# Nanobody substitutions against an AbiEii/AbiGii toxin family protein

The target is a bacterial nucleotidyl transferase of the AbiEii/AbiGii toxin family.

Target sequence: MGNTLTILTPKQQQILAYLARDPIVIQHFYLTGGTALSAYYLGNRDSEDLDFFSIREIDTSWLPVLAKSLKKQTGADSYTMEQHFNRNLLFFQYKKTVLKTEFTYFPFTQVCPPTRKRGLAVDSLKDIAVNKLFTIYQKPASRHFIDLYCICKKTGWKPADLTRLARIKFDTNIDPLLLAAQYMTADSMKDLPHMRIPLDKPIWVRWFTAEAQKLKKDIVTGSGKPPAQ

Starting nanobody, numbered sequentially along the chain: EVQLVESGGGLVQPGGSLRLSCAASGRTISDYFMGWFRQAPGQEREFVALILPVGVTTDYSDSAKGRFTISRDNAKNTVYLQMNSLKPEDTGVYFCLASEGVRSDVDYWGQGTQVTVSS

Co-folded model of the target and the binder:
Amino acid sequence: MGNTLTILTPKQQQILAYLARDPIVIQHFYLTGGTALSAYYLGNRDSEDLDFFSIREIDTSWLPVLAKSLKKQTGADSYTMEQHFNRNLLFFQYKKTVLKTEFTYFPFTQVCPPTRKRGLAVDSLKDIAVNKLFTIYQKPASRHFIDLYCICKKTGWKPADLTRLARIKFDTNIDPLLLAAQYMTADSMKDLPHMRIPLDKPIWVRWFTAEAQKLKKDIVTGSGKPPAQ
Amino acid sequence: EVQLVESGGGLVQPGGSLRLSCAASGRTISDYFMGWFRQAPGQEREFVALILPVGVTTDYSDSAKGRFTISRDNAKNTVYLQMNSLKPEDTGVYFCLASEGVRSDVDYWGQGTQVTVSS
């Protein structure tokens, strides 16, 4: 776990330590996303955002109080808050950087229970993988491809198994042809993150191209039923 | 682009029932996360109910649980909210939501339908 501390910046550590004492965060939210993945599981890349998900919709009246406290505790110059249907984004402005902390209503039953780390619930590696696969299906960025590739290489988990779990978790038909098309977009990704391990873009691009071909072959050979719809 | 039109609001006595409809056009909603929110005067919009694309999974606010039922008919491109045992606290404008994904950047909202529960 020494790798965990070197991945997290001092500001991220400050924010996490404060949130580990907030009753609403402790009781209702778990840390997930790229920062949880890199800090607690892979050490594969820089990741700045702090993503907290709750399976329950929580009244947001506590967020302005939390934001003011975090600004004071971390020495932020200012903050803004942005709200969408299920996402509450806090942007803390420091001299040269902005740190985003997100509190998201995420009403999807986790595949595995979260684990406690330094007072915070942290998402399971399997749930992070399932979420990354689903994000690729919807609207991928380079970091999503990189993260899923790294998870699968570390664990031996197969994208097909993660896809089955995603269909259940998100109550969504995942069309194998559309998924294959999304895998093929890996080559066009432009905004690459800062890597902490040696991993060249062609390596994960070729991997996703091969996975796309596997999906296409399964459909042609009739090896399974197509999804209902 | 999805357009949403709510209907079925009105004036009702406490303890009564209403059924709201949200008709979608422009695109089919079969892959969309659909929901209902409400807004009382001077208040922020608050969550009421959510239904996932296949329709197996639903979620409700604490105030809606046991009284309200969200459902969808993807063939009719329509989402419903059955509201039973209505209370004056349920008064407000009810908005339909459509979202493409779990962390979508874009939410589609209807214009709303007024529900008034008069004691």

Every structure and effect on binding here is a computed estimate, presumably reasonable but never measured.

## G101R

If the binder carries G101R, is it predicted to bind more strongly than the starting design?

Result: Yes, much more strongly, and this variant becomes the reference.

In CDR3, G101 only grazes target Q138, whereas arginine rests against target K139. Nearby, binder V102 gains a backbone hydrogen bond to target Q138, and binder S104 gains one to target N86 while settling against target F85. Binder D105 loses its salt bridge to target R87. Added packing and a better seated loop may outweigh both that loss and the closeness of two positive side chains.

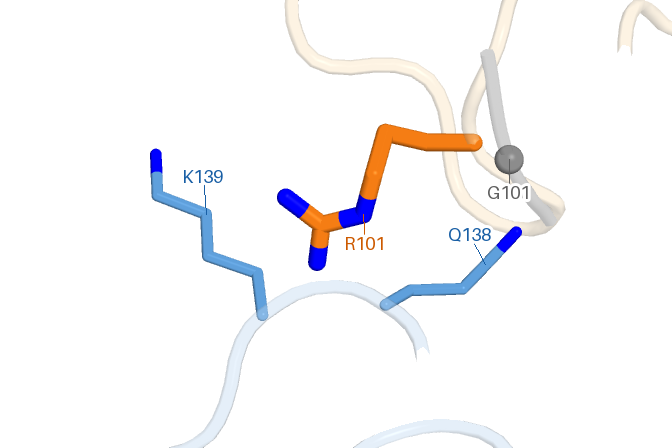
G101R is shown with the old residue in gray, the new side chain in orange and target residues Q138 and K139 in blue. Here and below, any dashes link polar atoms that lie close in one sampled model; a bond that most other predictions lack is treated as absent in the text.

## L52I

Is L52I a predicted improvement or a regression from the reference?

Result: A large regression.

L52 in CDR2 lies against target F108 and D171, and isoleucine keeps only D171. Binder V54 also loses its backbone hydrogen bond to D171 and its packing against that residue and target T172, although binder T57 gains a hydrogen bond to D171. Both side chains are equally large and hydrophobic, so shape is the likely problem: isoleucine branches closer to the backbone.

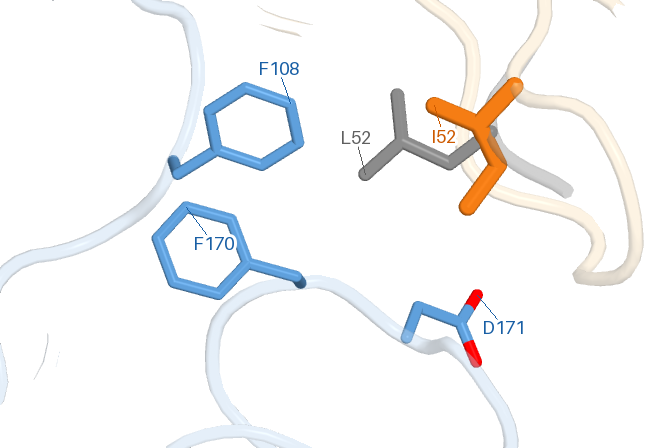
L52I is shown with target F108, F170 and D171.

## R103D

Suppose we can afford only variants predicted to improve binding. Does R103D qualify?

Result: It does not; predicted binding falls sharply.

R103 in CDR3 forms salt bridges with target D51 and E102 and lies against target F53, R87 and F106. The aspartate variant cannot be placed reliably on the target. A short, negative side chain probably cannot replace a long one that passes aromatic rings to reach acidic partners.

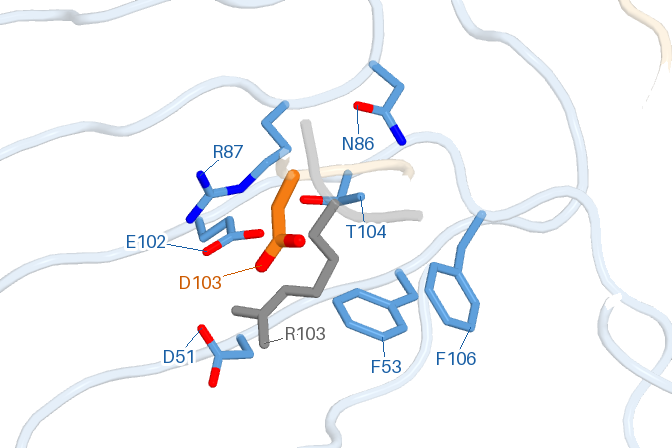
R103D is laid onto the reference pose, with target residues including D51, F53, R87, E102 and F106.

## D107A

Would we expect D107A to bind better or worse than the reference?

Result: Far worse.

D107 in CDR3 sits against target H84 and F85 and hydrogen bonds to the F85 backbone. With alanine, the binding position becomes uncertain. A methyl group cannot accept that hydrogen bond, which may be needed to hold this end of the loop.

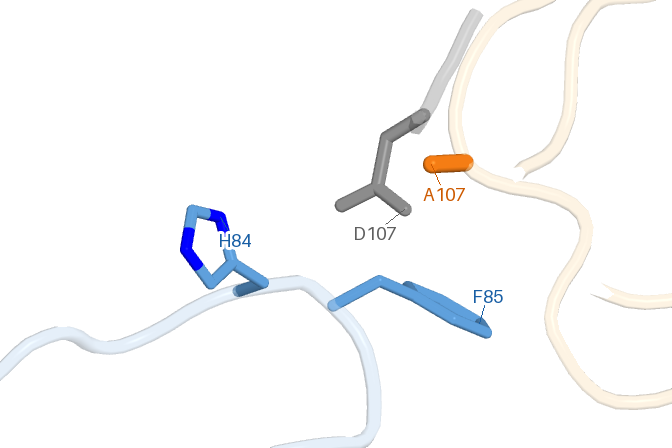
D107A is shown with target H84 and F85.

## E100R

What happens to predicted binding if we go with E100R?

Result: It gets much weaker.

E100 in CDR3 hydrogen bonds to target Q138 through its backbone, and the arginine variant gives no trustworthy arrangement of the complex. Arginine has the same backbone atoms, so the contacts do not explain the drop.

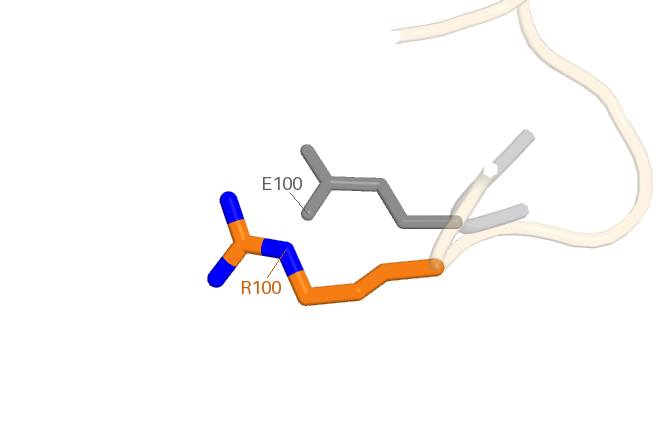
E100R is shown with no target residue near enough to draw.

## E100L

If the binder carries E100L instead, is binding predicted to strengthen?

Result: No, it weakens greatly.

Again, the backbone bond to target Q138 gives way to an uncertain complex. Since positive and hydrophobic replacements both fare badly, the glutamate may support the shape of CDR3 or its charge balance.

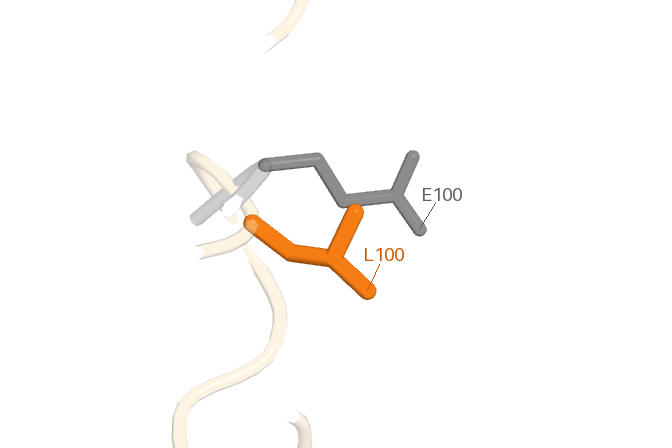
E100L is laid onto the reference pose, with no target residue near enough to draw.

## D107V

Does D107V come out as an improvement or a regression in predicted binding?

Result: A steep regression.

Valine offers more bulk than alanine for packing against target H84 and F85, yet this variant also lacks a dependable pose. Hydrophobic bulk apparently cannot stand in for the aspartate and its hydrogen bond to the F85 backbone.

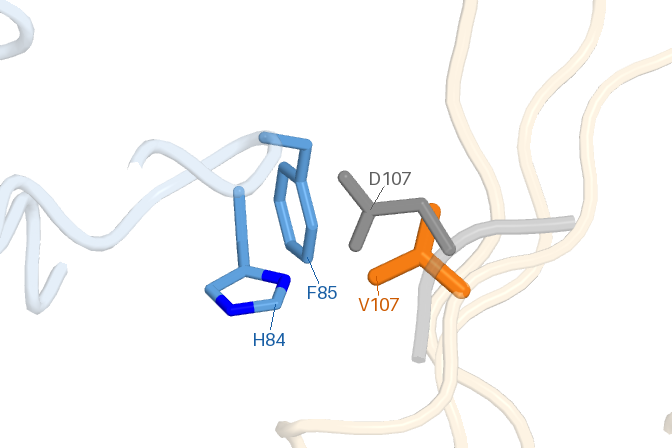
D107V is laid onto the reference pose beside target H84 and F85.

## S104Y

If only predicted gains earn a place, does S104Y qualify?

Result: No; binding is expected to drop heavily.

S104 in CDR3 nestles against target F85 while its backbone hydrogen bonds to target N86 and R87. With tyrosine, no convincing complex emerges. Backbone bonds demand a close approach, and the large ring may crowd the two loops apart.

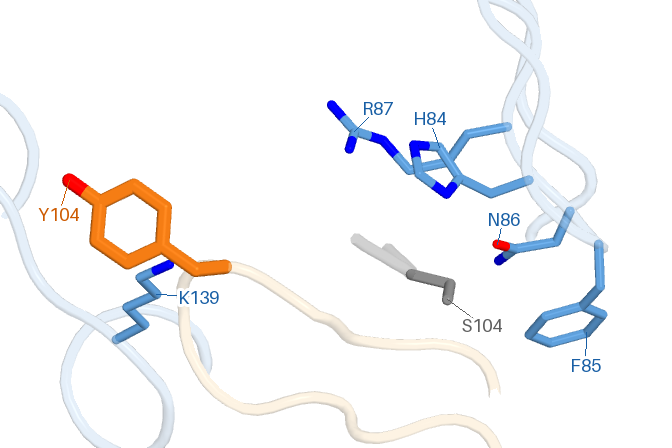
S104Y is laid onto the reference pose among target H84, F85, N86, R87 and K139.

## F33L

Is F33L predicted to bind better or worse than the reference?

Result: Worse.

F33 in CDR1 presses against target F108, which leucine hardly reaches. CDR3 changes too: binder E100 loses its bond to target Q138, and binder S104 loses its packing against target F85 and its bond to target N86. Binder D105 regains the salt bridge to target R87. The aromatic ring may therefore both fill the interface and help seat CDR3.

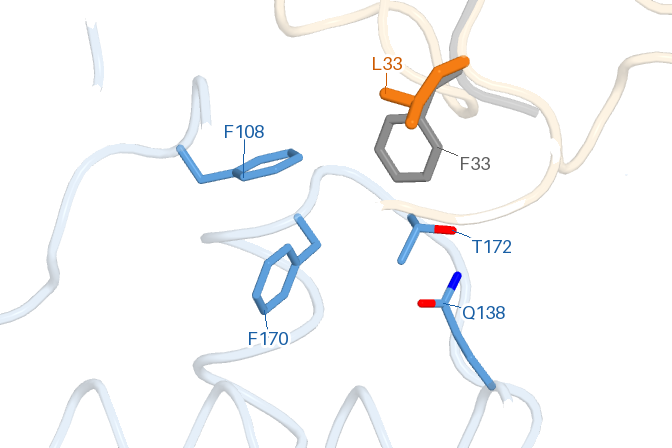
F33L is shown with target F108, Q138, F170 and T172.

## L52Y

What does L52Y do to predicted binding?

Result: It weakens it severely.

Leucine's contacts with target F108 and D171 give way to a complex too uncertain to read. Tyrosine may simply be too large. Together with L52I, this suggests a space that suits both the size and the shape of leucine.

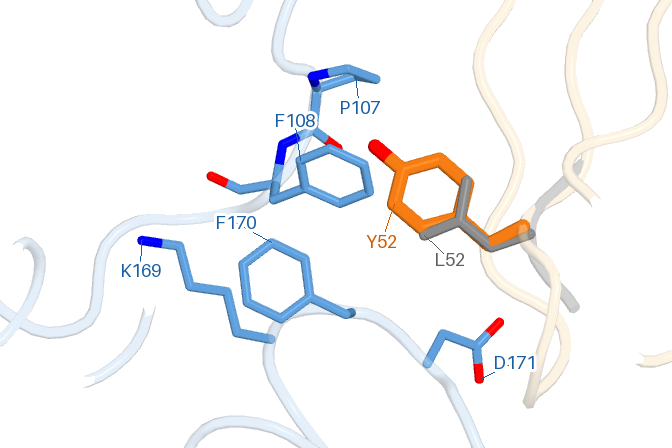
L52Y is laid onto the reference pose among target P107, F108, K169, F170 and D171.

## V106L

Would carrying V106L make the modelled binding stronger?

Result: No, it weakens instead.

At this CDR3 position, valine and leucine both just brush target H84. The extra carbon brings no new packing, and the contacts leave the decline unexplained.

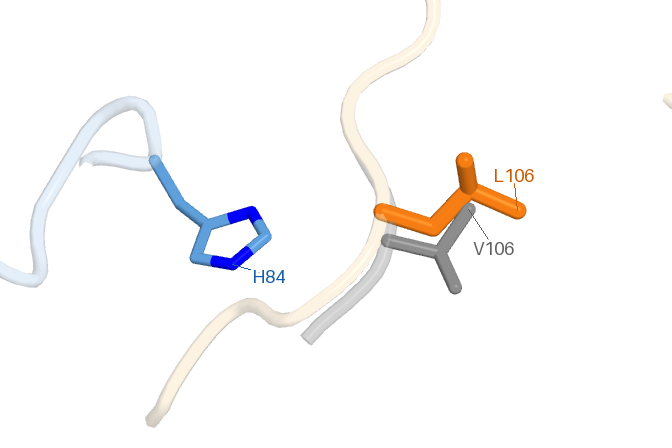
V106L is shown with target H84.

## D107N

Against the reference, is D107N a predicted step forward or back?

Result: A long step back.

Asparagine is about the size of aspartate and could in principle hydrogen bond to the backbone of target F85. Even so, the binder's placement becomes unreliable. With alanine, valine and asparagine all faring badly, the charged carboxylate itself seems to matter.

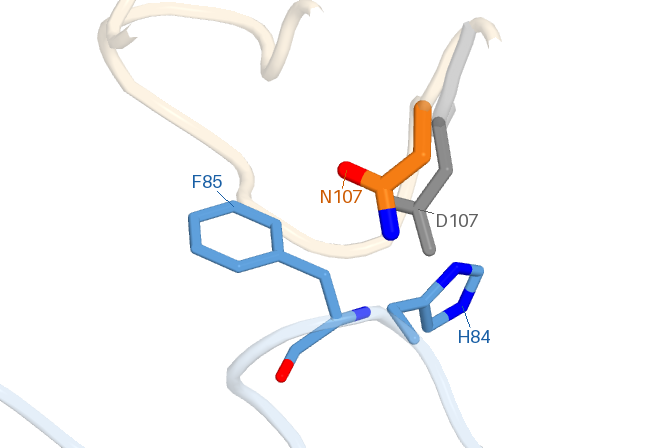
D107N is laid onto the reference pose beside target H84 and F85.

## P53G

We still want only predicted gains. Does P53G make the cut?

Result: It does not; predicted binding goes down.

At this CDR2 position, both residues only skim target F170, D171 and T172, but their neighbors change contacts. Binder L52 and V54 stop packing against D171, and V54 also leaves T172. In exchange, L52 meets target P107, binder D59 leans on target Y105, and binder T57 gains a hydrogen bond to D171. Rigid proline probably holds the loop in a useful shape that flexible glycine lets slip.

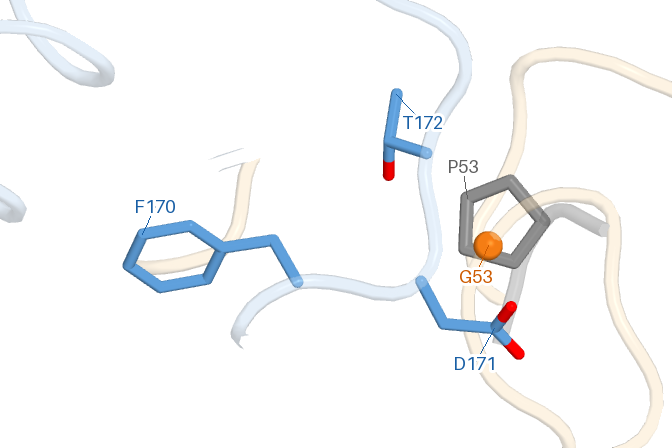
P53G is shown with target F170, D171 and T172.

## V54H

Should we expect better or worse binding from V54H?

Result: Worse than the reference.

V54 in CDR2 shares a backbone hydrogen bond with target D171 and touches target D171, T172 and Q229. Histidine keeps all of this except the Q229 contact, and adds packing against target N173 and a hydrogen bond to its backbone. These changes do not readily explain the decline, and they show that an added hydrogen bond is no guarantee of a gain.

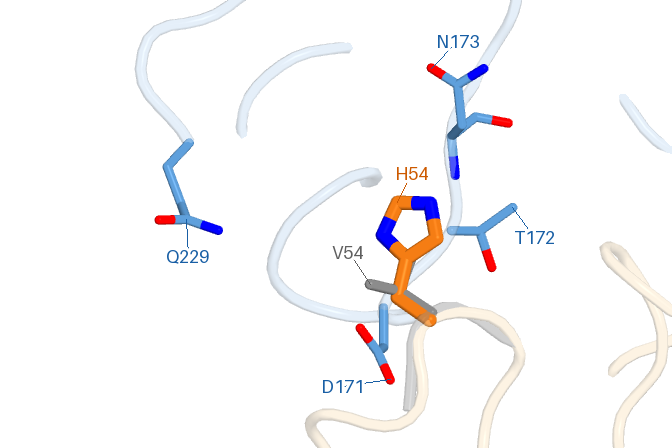
V54H is shown with target D171, T172, N173 and Q229.

## D59V

What happens to predicted binding with D59V?

Result: It improves, and this variant, which retains G101R, becomes the reference.

D59 in CDR2 hydrogen bonds to target Y105. Valine gives up that bond and rests against target P107. Binder L50 now reaches target F108, binder L52 reaches target F170, and framework E44 of the binder gains a hydrogen bond to target T60. A small hydrophobic side chain plausibly suits this patch of proline and aromatic rings better than a charge that is costly to strip of water.

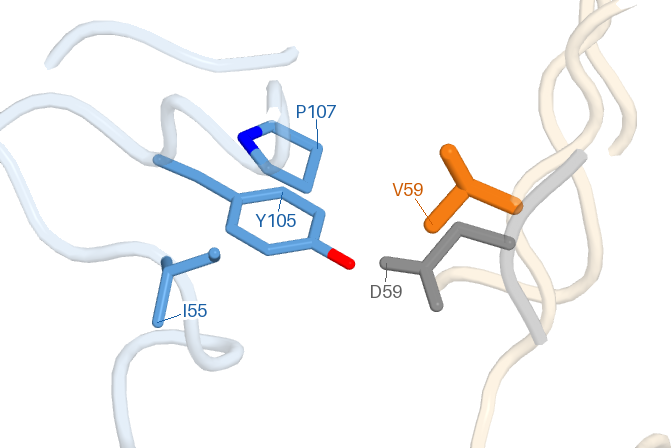
D59V is shown with target I55, Y105 and P107.

## R103N

If the binder carries R103N, is its predicted binding any stronger?

Result: No, it is far weaker.

Asparagine cannot make arginine's salt bridges to target D51 and E102, and it offers less surface to target F53 and F106. No reliable pose results. Since a neutral residue fares badly just as aspartate does, charge repulsion cannot be the whole explanation; arginine's reach and positive charge are probably what this site needs.

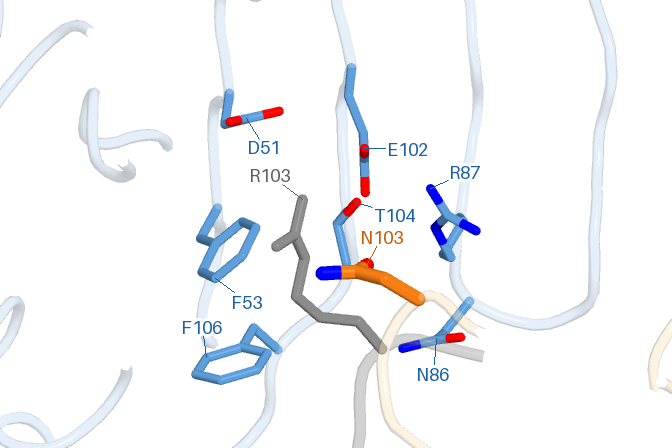
R103N is laid onto the reference pose, with target residues including D51, F53, R87, E102 and F106.

## The final design

The best design is G101R+D59V, which has a confidently modelled interface and is predicted to bind far better than the start.

Final sequence: EVQLVESGGGLVQPGGSLRLSCAASGRTISDYFMGWFRQAPGQEREFVALILPVGVTTVYSDSAKGRFTISRDNAKNTVYLQMNSLKPEDTGVYFCLASERVRSDVDYWGQGTQVTVSS

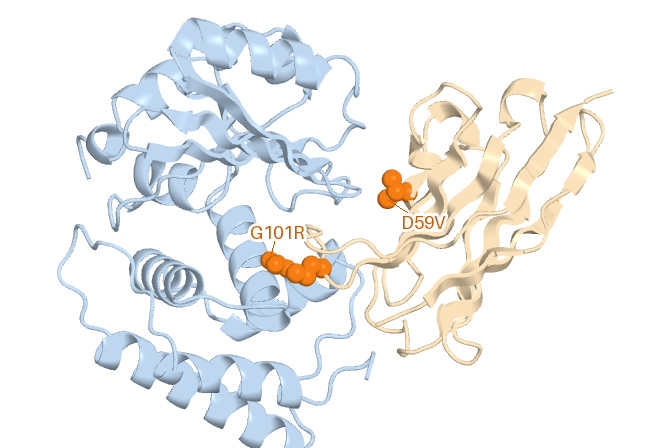
The whole final complex is shown with the target in pale blue, the binder in pale orange and the substituted side chains as orange spheres.

## What does this target want from a binder?

In CDR3, the predictions favor a long, positive R103 reaching target D51 and E102, a small S104 beside target F85 to R87, and the carboxylate of D107 at the F85 backbone. They prefer arginine to glycine at 101, despite nearby target K139. They also favor keeping binder E100 and V106, for reasons the contacts leave open.

Around target P107, F108 and F170, they favor well-fitted hydrophobic side chains on the binder: aromatic F33, leucine at 52 and valine at 59. Rigid P53 and compact V54 suit the CDR2 turn, whose backbone grips target D171. Binder V102 and the binder residues around target F85, including F37, L50 and L97, add packing, though none of these is varied here.

The predictions argue against removing the charge at 100, 103 or 107, adding bulk at 52, 54, 104 or 106, shrinking F33 and loosening CDR2. Even conservative-looking substitutions such as L52I and D107N carry a large predicted cost.